# Side-chain swaps in an antibody Fv designed against a Bacteroides DUF4248 protein

The target is a DUF4248 domain-containing protein from Bacteroides: MEEKFKPKSYSKTELSRKYNPHLCDRSAQRTLMKWIEHNKELSEQLICTGFSKMDRLFTPRQVQLIVSFLGEP

The starting Fv, numbered sequentially along each chain (H: marks heavy-chain residues, L: light-chain residues, and target residues have no prefix), is: VH: QVQLQESGPGLVAPSQSLSITCTVSGFSLTIYNVNWVRQPPGKGLEWLGMINGLDFTLYNSALKSRLSISKDNSKSQVFLKMNSLHTDDTARYYCARLKGQEMYYWGQGTTVTVSS VL: DIVLTQSPASLSASVGETVTITCRASGNINGFLAWYQQKQGKSPQLLVYYASNLADGVPSRFSGSGSGTQYSLKINSLQPDDFGSYYCQHYSSIYTFGGGTKLEIK

A model of the two together, with the target as the first chain:
């Protein structure tokens, strides 16, 4: 039985490692940010939540947006 | 485990409307997206549109005027509706879900024939 | 919208041969390209994501490469199970498939 992904607050590091578990923290974060930036609709909606590249955390709403556009980690 | 299964009418007359249901299991429609893709006989894949966990929808621009995607989260069902059918709309219709950014999980597809 | 042009549209090859299928994008897609395999009567299956990463369970005789507007899928030492159709796909908020390449046994 596979564990379900739970939409909650995650650090950038934590969520990035869920998407890319074989990359180091810096590479995983950089890769997730590239994916977000490439998706114009996701990027626009994240900006509307007050998202900043300098934030260390994603709020539960921001995590919902990311997963809704990019799929499960 | 993630599963998707399409069901549709099989045969539909031209100018009528098509309704196809994608029943999902193993994930919540309030979180994840579902995409629709079709494939005419002997031809390639064509993305139709998507609905995500926050009810945001996007459609293939060439087909947007005829398409509607909706869902019922409590029944774990996603619906594709296409109006004003032509024989060109004869195809196998798939629903699929992303893992990462790619369509990793696919249904088996359902064939819809639009006969003139 | 980005248009993907696959070539060739069809290809005949023998078991053991090496083949290359190409996908050209109408604009820079920065490596956001996937490859799918579809066997007769089956749903598509992901082979390659982000231009060059193999999906889980895909044999290493498959490889993806490319950047910018030019991308390729290479299949070394073809096996009987590799015959079928191959599609490239660009992904962003919308999705675009290439026209497909049918790989047939010679």
């Amino acid at each position: 039985m596979e564990e379900k992904f739970k939409p909650k607050s995650y650090s950038k590091t934590e969520l990035s490692r869920k998407y890319n578990p074989h990359l180091c923290d810096r590479s995983a974060q950089r890769t997730l940010m590239k994916w977000i930036e490439h998706n114009k609709e996701l990027s626009e909606q994240l900006i509307c939540t007050g998202f900043s590249k300098m934030d260390r955390l994603f709020t539960p709403r921001q995590v919902q947006l990311i997963v809704s556009f990019l799929g499960e980690p | 485990q993630v599963q998707l299964q399409e069901s549709g009418p099989g045969l539909v007359a031209p100018s009528q409307s098509l309704s196809i249901t994608c029943t999902v299991s193993g994930f919540s429609l309030t979180i994840y997206n579902v995409n629709w893709v079709r494939q005419p006989p002997g031809k390639g894949l064509e993305w139709l549109g998507m609905i995500n966990g926050l009810d945001f929808t996007l459609y293939n621009s060439a087909l947007k005027s005829r398409l509607s995607i909706s869902k019922d989260n409590s029944k774990s069902q996603v619906f594709l509706k296409m109006n004003s059918l032509h024989t060109d709309d004869t195809a196998r219709y798939y629903c699929a879900r992303l893992k990462g950014q790619e369509m990793y999980y696919w249904g088996q597809g359902t064939t819809v024939t639009v006969s003139s | 919208d980005i248009v993907l042009t696959q070539s060739p549209a069809s290809l005949s090859a023998s078991v053991g041969e090496t083949v290359t299928i190409t996908c050209r994008a109408s604009g820079n897609i920065n490596g956001f390209l996937a490859w799918y395999q579809q066997k007769q009567g089956k749903s598509p299956q992901l082979l390659v994501y982000y231009a060059s990463n193999l999906a889980d369970g895909v044999p290493s005789r498959f490889s993806g490469s490319g950047s910018g507007t030019q991308y390729s899928l290479k299949i070394n030492s073809l096996q009987p199970d590799d015959f079928g159709s191959y599609y490239c796909q660009h992904y962003s908020s919308i999705y675009t498939f290439g026209g497909g390449t049918k790989l047939e046994i010679k």

All structures and binding outcomes here come from computational prediction, and none has been measured.

1. The swap L:F32G removes a CDR-L1 ring that packs against target Trp35 and His38, both in a helix. The variant is predicted to bind less tightly than the starting design, which remains the reference. It yields no reliable pose, so its contacts are unknown. Glycine probably leaves the two target rings without a packing partner.

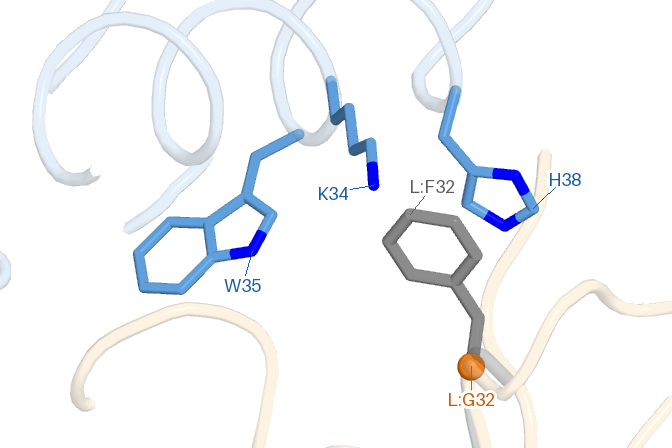
L:F32G is laid onto the earlier design's pose near Lys34, Trp35 and His38, with the old side chain gray, the new residue orange and target residues blue. Here and below, any dashes link polar atoms that lie close in one sampled model; the text counts only contacts that most of the models share.

2. L:Y95M replaces a CDR-L3 tyrosine that has no consistent target contact. Here the swap greatly raises predicted binding, and this design becomes the reference. Methionine makes no consistent contact either, but H:Asn33 gains a hydrogen bond to the Phe69 backbone and L:Tyr50 now packs on Trp35. The effect appears indirect, perhaps through how the loops settle together.

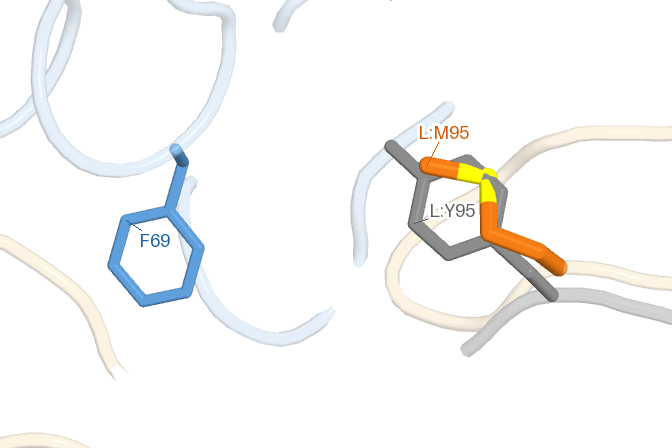
L:Y95M is shown with target Phe69.

3. L:S92H changes a CDR-L3 serine that only grazes His38 and Asn39. The model suggests a much less potent binder than the reference, and the swap is dropped. No dependable pose emerges to explain the loss, though a rigid ring may be hard to fit beside His38.

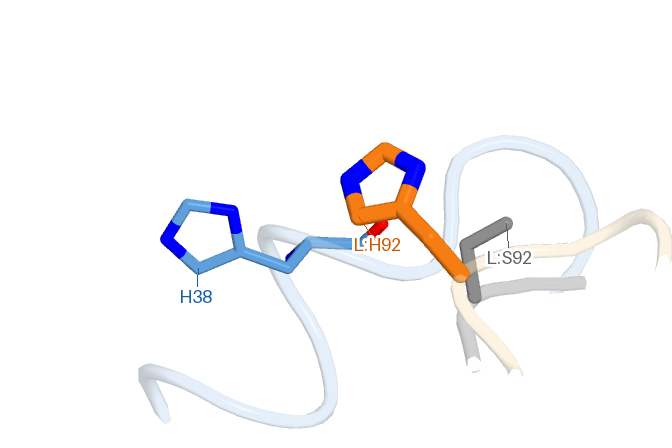
L:S92H is shown with target His38.

4. L:F32Q puts an amide in place of the ring lying on Trp35 and His38. The variant is expected to bind far less tightly than the reference and is discarded. Glutamine packs on and hydrogen-bonds to His38 but misses Trp35, while three heavy-chain hydrogen bonds to the backbone of Phe69, Leu70 and Glu72 disappear. A polar contact seems a poor substitute for aromatic packing here.

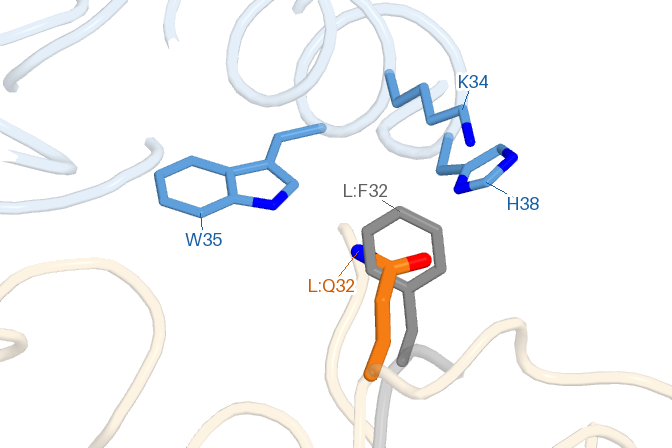
L:F32Q is shown with target Lys34, Trp35 and His38.

5. H:Y32N shortens a CDR-H1 side chain that rests against Val67, Gly71 and Glu72. Here the swap raises computed binding, giving a new reference. Asparagine packs on Glu72 and hydrogen-bonds to it. H:Gly100 gains a backbone hydrogen bond with Leu70, while H:Arg97 loses its salt bridge and H:Leu98 its backbone bond to Glu72. A compact, neutral donor may let the target's C-terminal loop sit more comfortably against the heavy chain.

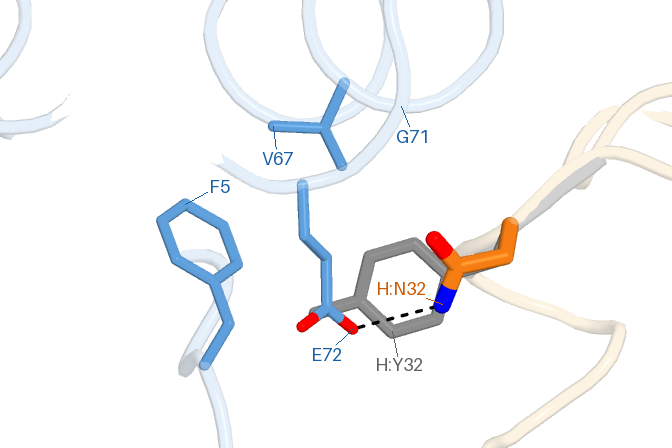
H:Y32N is shown with target Phe5, Val67, Gly71 and Glu72.

6. L:Y50W enlarges the CDR-L2 ring that packs on Trp35. The prediction leaves the binder about as potent as the reference, which stands. Tryptophan contacts Thr31 and Lys34 instead, apparently trading one patch of the helix for another of similar value.

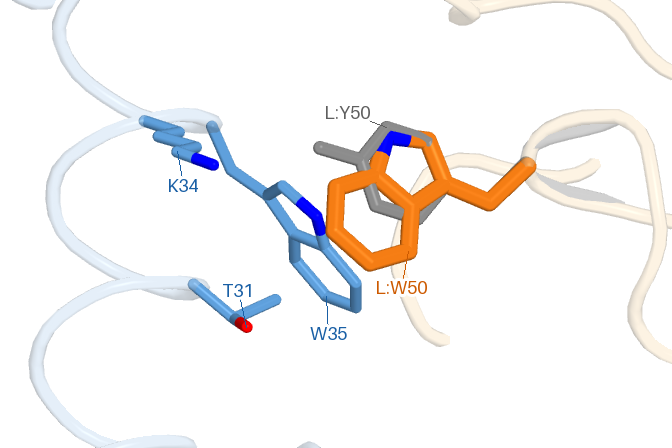
L:Y50W is shown with target Thr31, Lys34 and Trp35.

7. H:F56Y adds a hydroxyl to a CDR-H2 ring lying against Glu41 and Phe69. The variant is predicted to bind about as well as the reference and is not retained. Tyrosine keeps both contacts and adds a hydrogen bond to Glu41. That bond may do little more than replace the ones both groups make with water.

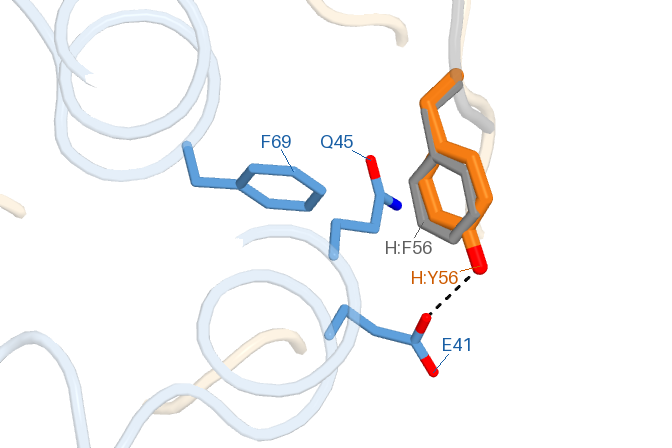
H:F56Y is shown with target Glu41, Gln45 and Phe69.

8. H:N32K places a positive charge where asparagine hydrogen-bonds to and packs on Glu72. Here the swap sharply lowers predicted binding and is set aside. Lysine forms a salt bridge with Glu72, and H:Arg97 gains one with Glu2. However, CDR-H3 loses its packing on Leu70 and Pro73 and the H:Gly100 backbone bond to Leu70. The longer side chain probably makes its charge pair at the expense of the neighboring fit.

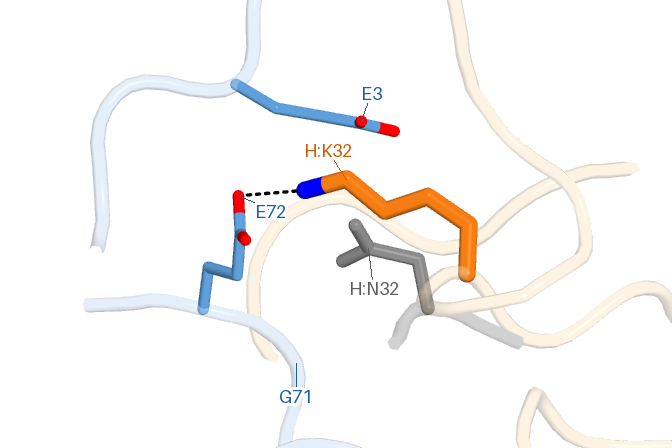
H:N32K is shown with target Glu3, Gly71 and Glu72.

9. L98F on the heavy chain, H:L98F, exchanges a CDR-H3 leucine that touches Leu70 for an aromatic residue. The modelled binder is about as potent as the reference, so leucine stays. Phenylalanine also packs on Leu70, L:Tyr50 reaches Thr31, and L:Tyr91 gains hydrogen bonds to Asn39 and the Phe69 backbone. The site seems to have room for a ring, but the contacts do not explain why these additions bring no gain.

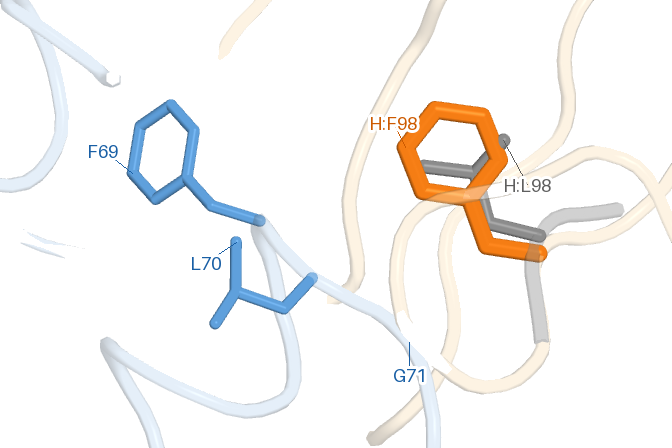
H:L98F is shown with target Phe69, Leu70 and Gly71.

10. L:S92E introduces an acid at the serine that skims His38 and Asn39. The variant is expected to bind about as well as the reference and is not carried forward. Glutamate packs on His38 and its backbone hydrogen-bonds to Asn39, but L:His90 loses its bond to His38. These changes may cancel. Since flexible glutamate is tolerated, size alone is unlikely to explain the histidine result.

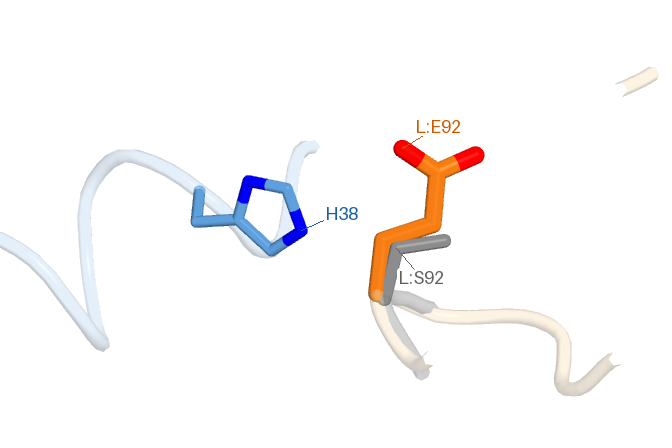
L:S92E is shown with target His38.

11. L:Y50F removes the hydroxyl from the tyrosine that packs on Trp35. Here the swap keeps computed binding roughly steady, and the reference is unchanged. Phenylalanine only brushes Lys34 and Trp35. With three aromatic residues performing alike, neither the hydroxyl nor the exact ring placement appears important.

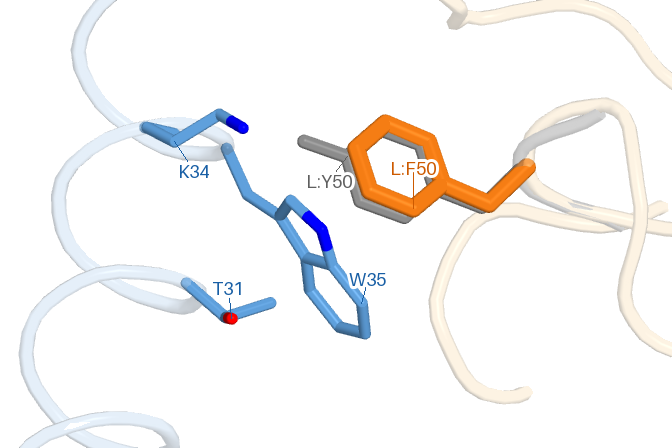
L:Y50F is shown with target Thr31, Lys34 and Trp35.

12. H:G100R adds a long side chain to a CDR-H3 glycine whose backbone hydrogen-bonds with those of Leu70 and Glu72. The swap is predicted to make the binder more potent, and this design becomes the reference. Arginine keeps only the Glu72 bond but packs on Pro21, Trp35 and Pro73. H:Lys99 gains a salt bridge with Glu2 and the light chain adds contacts to Thr31 and Asn39, while H:Leu58 leaves Glu41. Arginine makes no salt bridge itself, so the benefit probably comes from covering ring surfaces that glycine cannot reach.

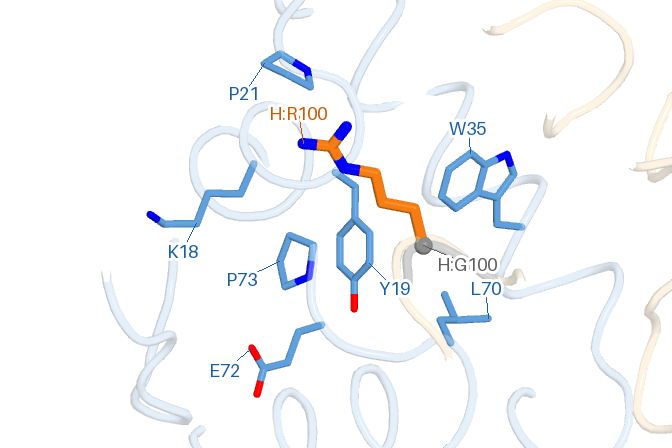
H:G100R is shown with target Lys18, Tyr19, Pro21, Trp35, Leu70, Glu72 and Pro73.

13. L:F32E puts a carboxylate in place of the ring that now packs on Lys34, Trp35 and His38. The variant is expected to bind less tightly than the reference, so phenylalanine is kept. Glutamate contacts only His38, through packing and a hydrogen bond, and forms no salt bridge with Lys34. L:His90 and L:Tyr91 lose their bonds to His38, and H:Arg100 shifts from Trp35 to Tyr19. As with glycine and glutamine, the missing ring is the likely cause.

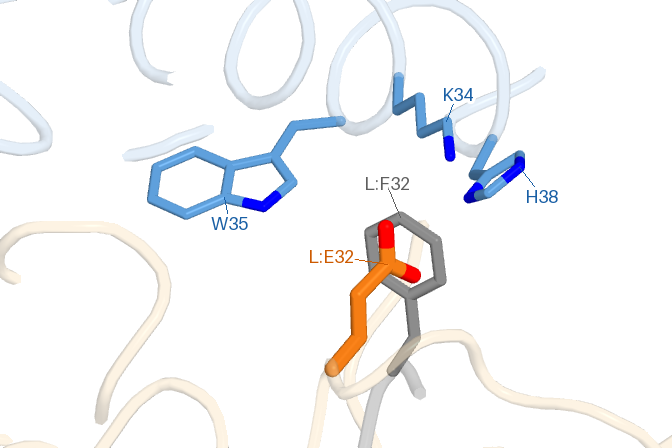
L:F32E is shown with target Lys34, Trp35 and His38.

14. H:G53S adds a small polar side chain at a CDR-H2 position in marginal contact with Ser68. Here predicted binding holds about steady, and the swap is not adopted. Serine only grazes Gln64 and Ser68. H:Leu54 loses its packing on Ser68 while H:Leu58 regains Glu41, which suggests a minor readjustment with no net benefit.

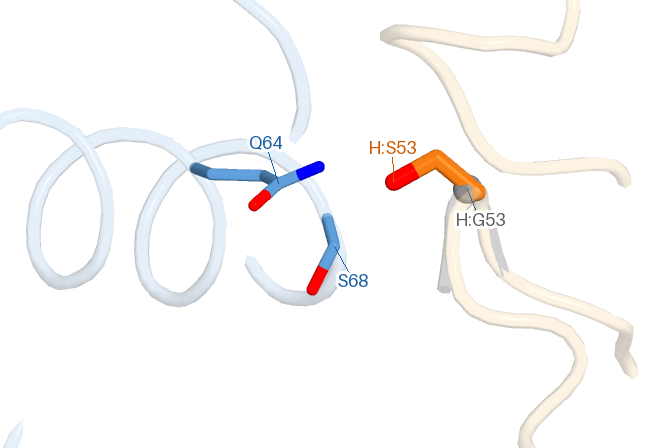
H:G53S is shown with target Gln64 and Ser68.

15. H:N32R substitutes arginine for the asparagine that hydrogen-bonds to Glu72. The computed result is a less potent binder, and the reference stands. Arginine forms a salt bridge with Glu72, packs on Glu3 and hydrogen-bonds to the Phe5 backbone. H:Arg97 pairs with Glu3, but the bridge from H:Lys99 to Glu2 and the L:Ser92 backbone bond to Asn39 are lost. Like lysine, this long cation seems to disturb arrangements that asparagine allows.

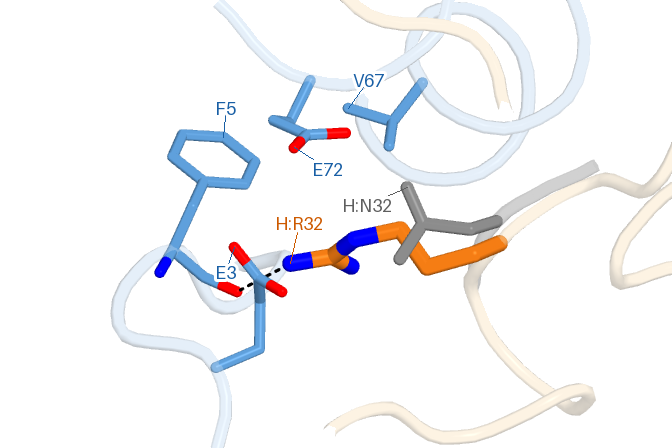
H:N32R is shown with target Glu3, Phe5, Val67 and Glu72.

16. H:N33H replaces a CDR-H1 asparagine that hydrogen-bonds to the Ser68 backbone. The variant is predicted to bind less tightly than the reference and is dropped. Histidine loses the bond and makes only glancing contact with Ser68 and Phe69. Its ring probably cannot present a donor where the smaller amide does.

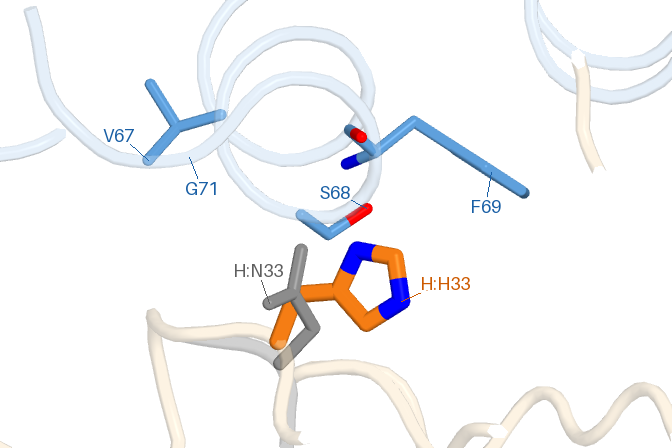
H:N33H is shown with target Val67, Ser68, Phe69 and Gly71.

17. H:L98N puts a polar residue in place of the leucine against Leu70. Here the swap leaves modelled binding about the same and is not kept. Asparagine lightly touches the stretch from Phe69 to Glu72, and H:Gln101 loses its packing on Leu70. H:Asn33 gains a hydrogen bond to the Phe69 backbone and H:Leu58 packs on Glu41, which may compensate. Hydrophobic packing from this position appears dispensable.

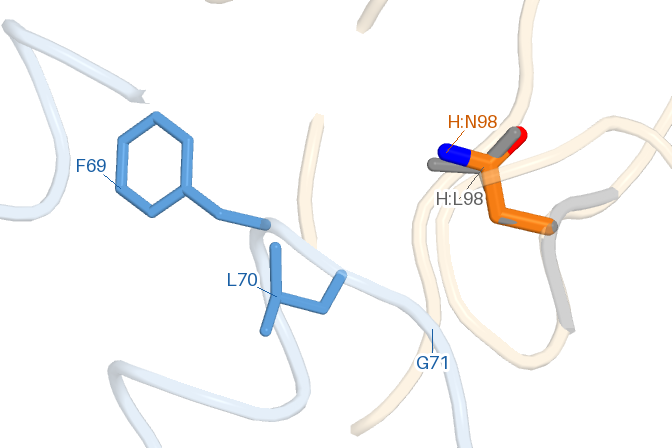
H:L98N is shown with target Phe69, Leu70 and Gly71.

The best design overall is design 12, which carries L:Y95M, H:Y32N and H:G100R. Its interface is modelled with confidence, and it is predicted to bind far more tightly than the starting Fv.

Its sequence is: VH: QVQLQESGPGLVAPSQSLSITCTVSGFSLTINNVNWVRQPPGKGLEWLGMINGLDFTLYNSALKSRLSISKDNSKSQVFLKMNSLHTDDTARYYCARLKRQEMYYWGQGTTVTVSS VL: DIVLTQSPASLSASVGETVTITCRASGNINGFLAWYQQKQGKSPQLLVYYASNLADGVPSRFSGSGSGTQYSLKINSLQPDDFGSYYCQHYSSIMTFGGGTKLEIK

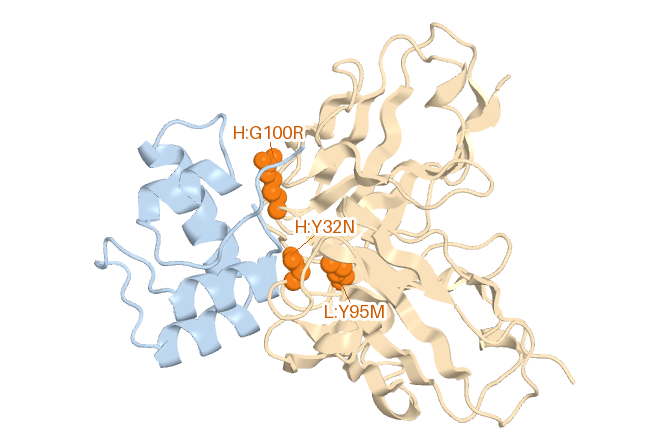
The final complex is shown with the target pale blue, the binder pale orange and the side chains that differ from the start as orange spheres.

The predictions favor a binder that covers two target regions: the helix face bearing Trp35 and His38, and the stretch from Ser68 to Pro73. The first calls for the aromatic ring of L:Phe32, supported by CDR-L3 hydrogen bonds to His38 and Asn39. The second favors short, neutral amides, with H:Asn32 bonding to Glu72 and H:Asn33 to the Ser68 backbone. H:Arg100 links the regions by lying across Pro21, Trp35 and Pro73. Methionine is strongly preferred to tyrosine at L:95, despite making no consistent target contact.

Other positions are more forgiving in the models. L:50 accepts any of three aromatic residues, H:56 phenylalanine or tyrosine, H:53 glycine or serine, and H:98 leucine, phenylalanine or asparagine. The predictions argue against glycine, glutamine or glutamate at L:32, long cations at H:32, and histidine at H:33 or L:92. They also disfavor gaining a hydrogen bond or salt bridge at the cost of the surrounding packing and backbone bonds.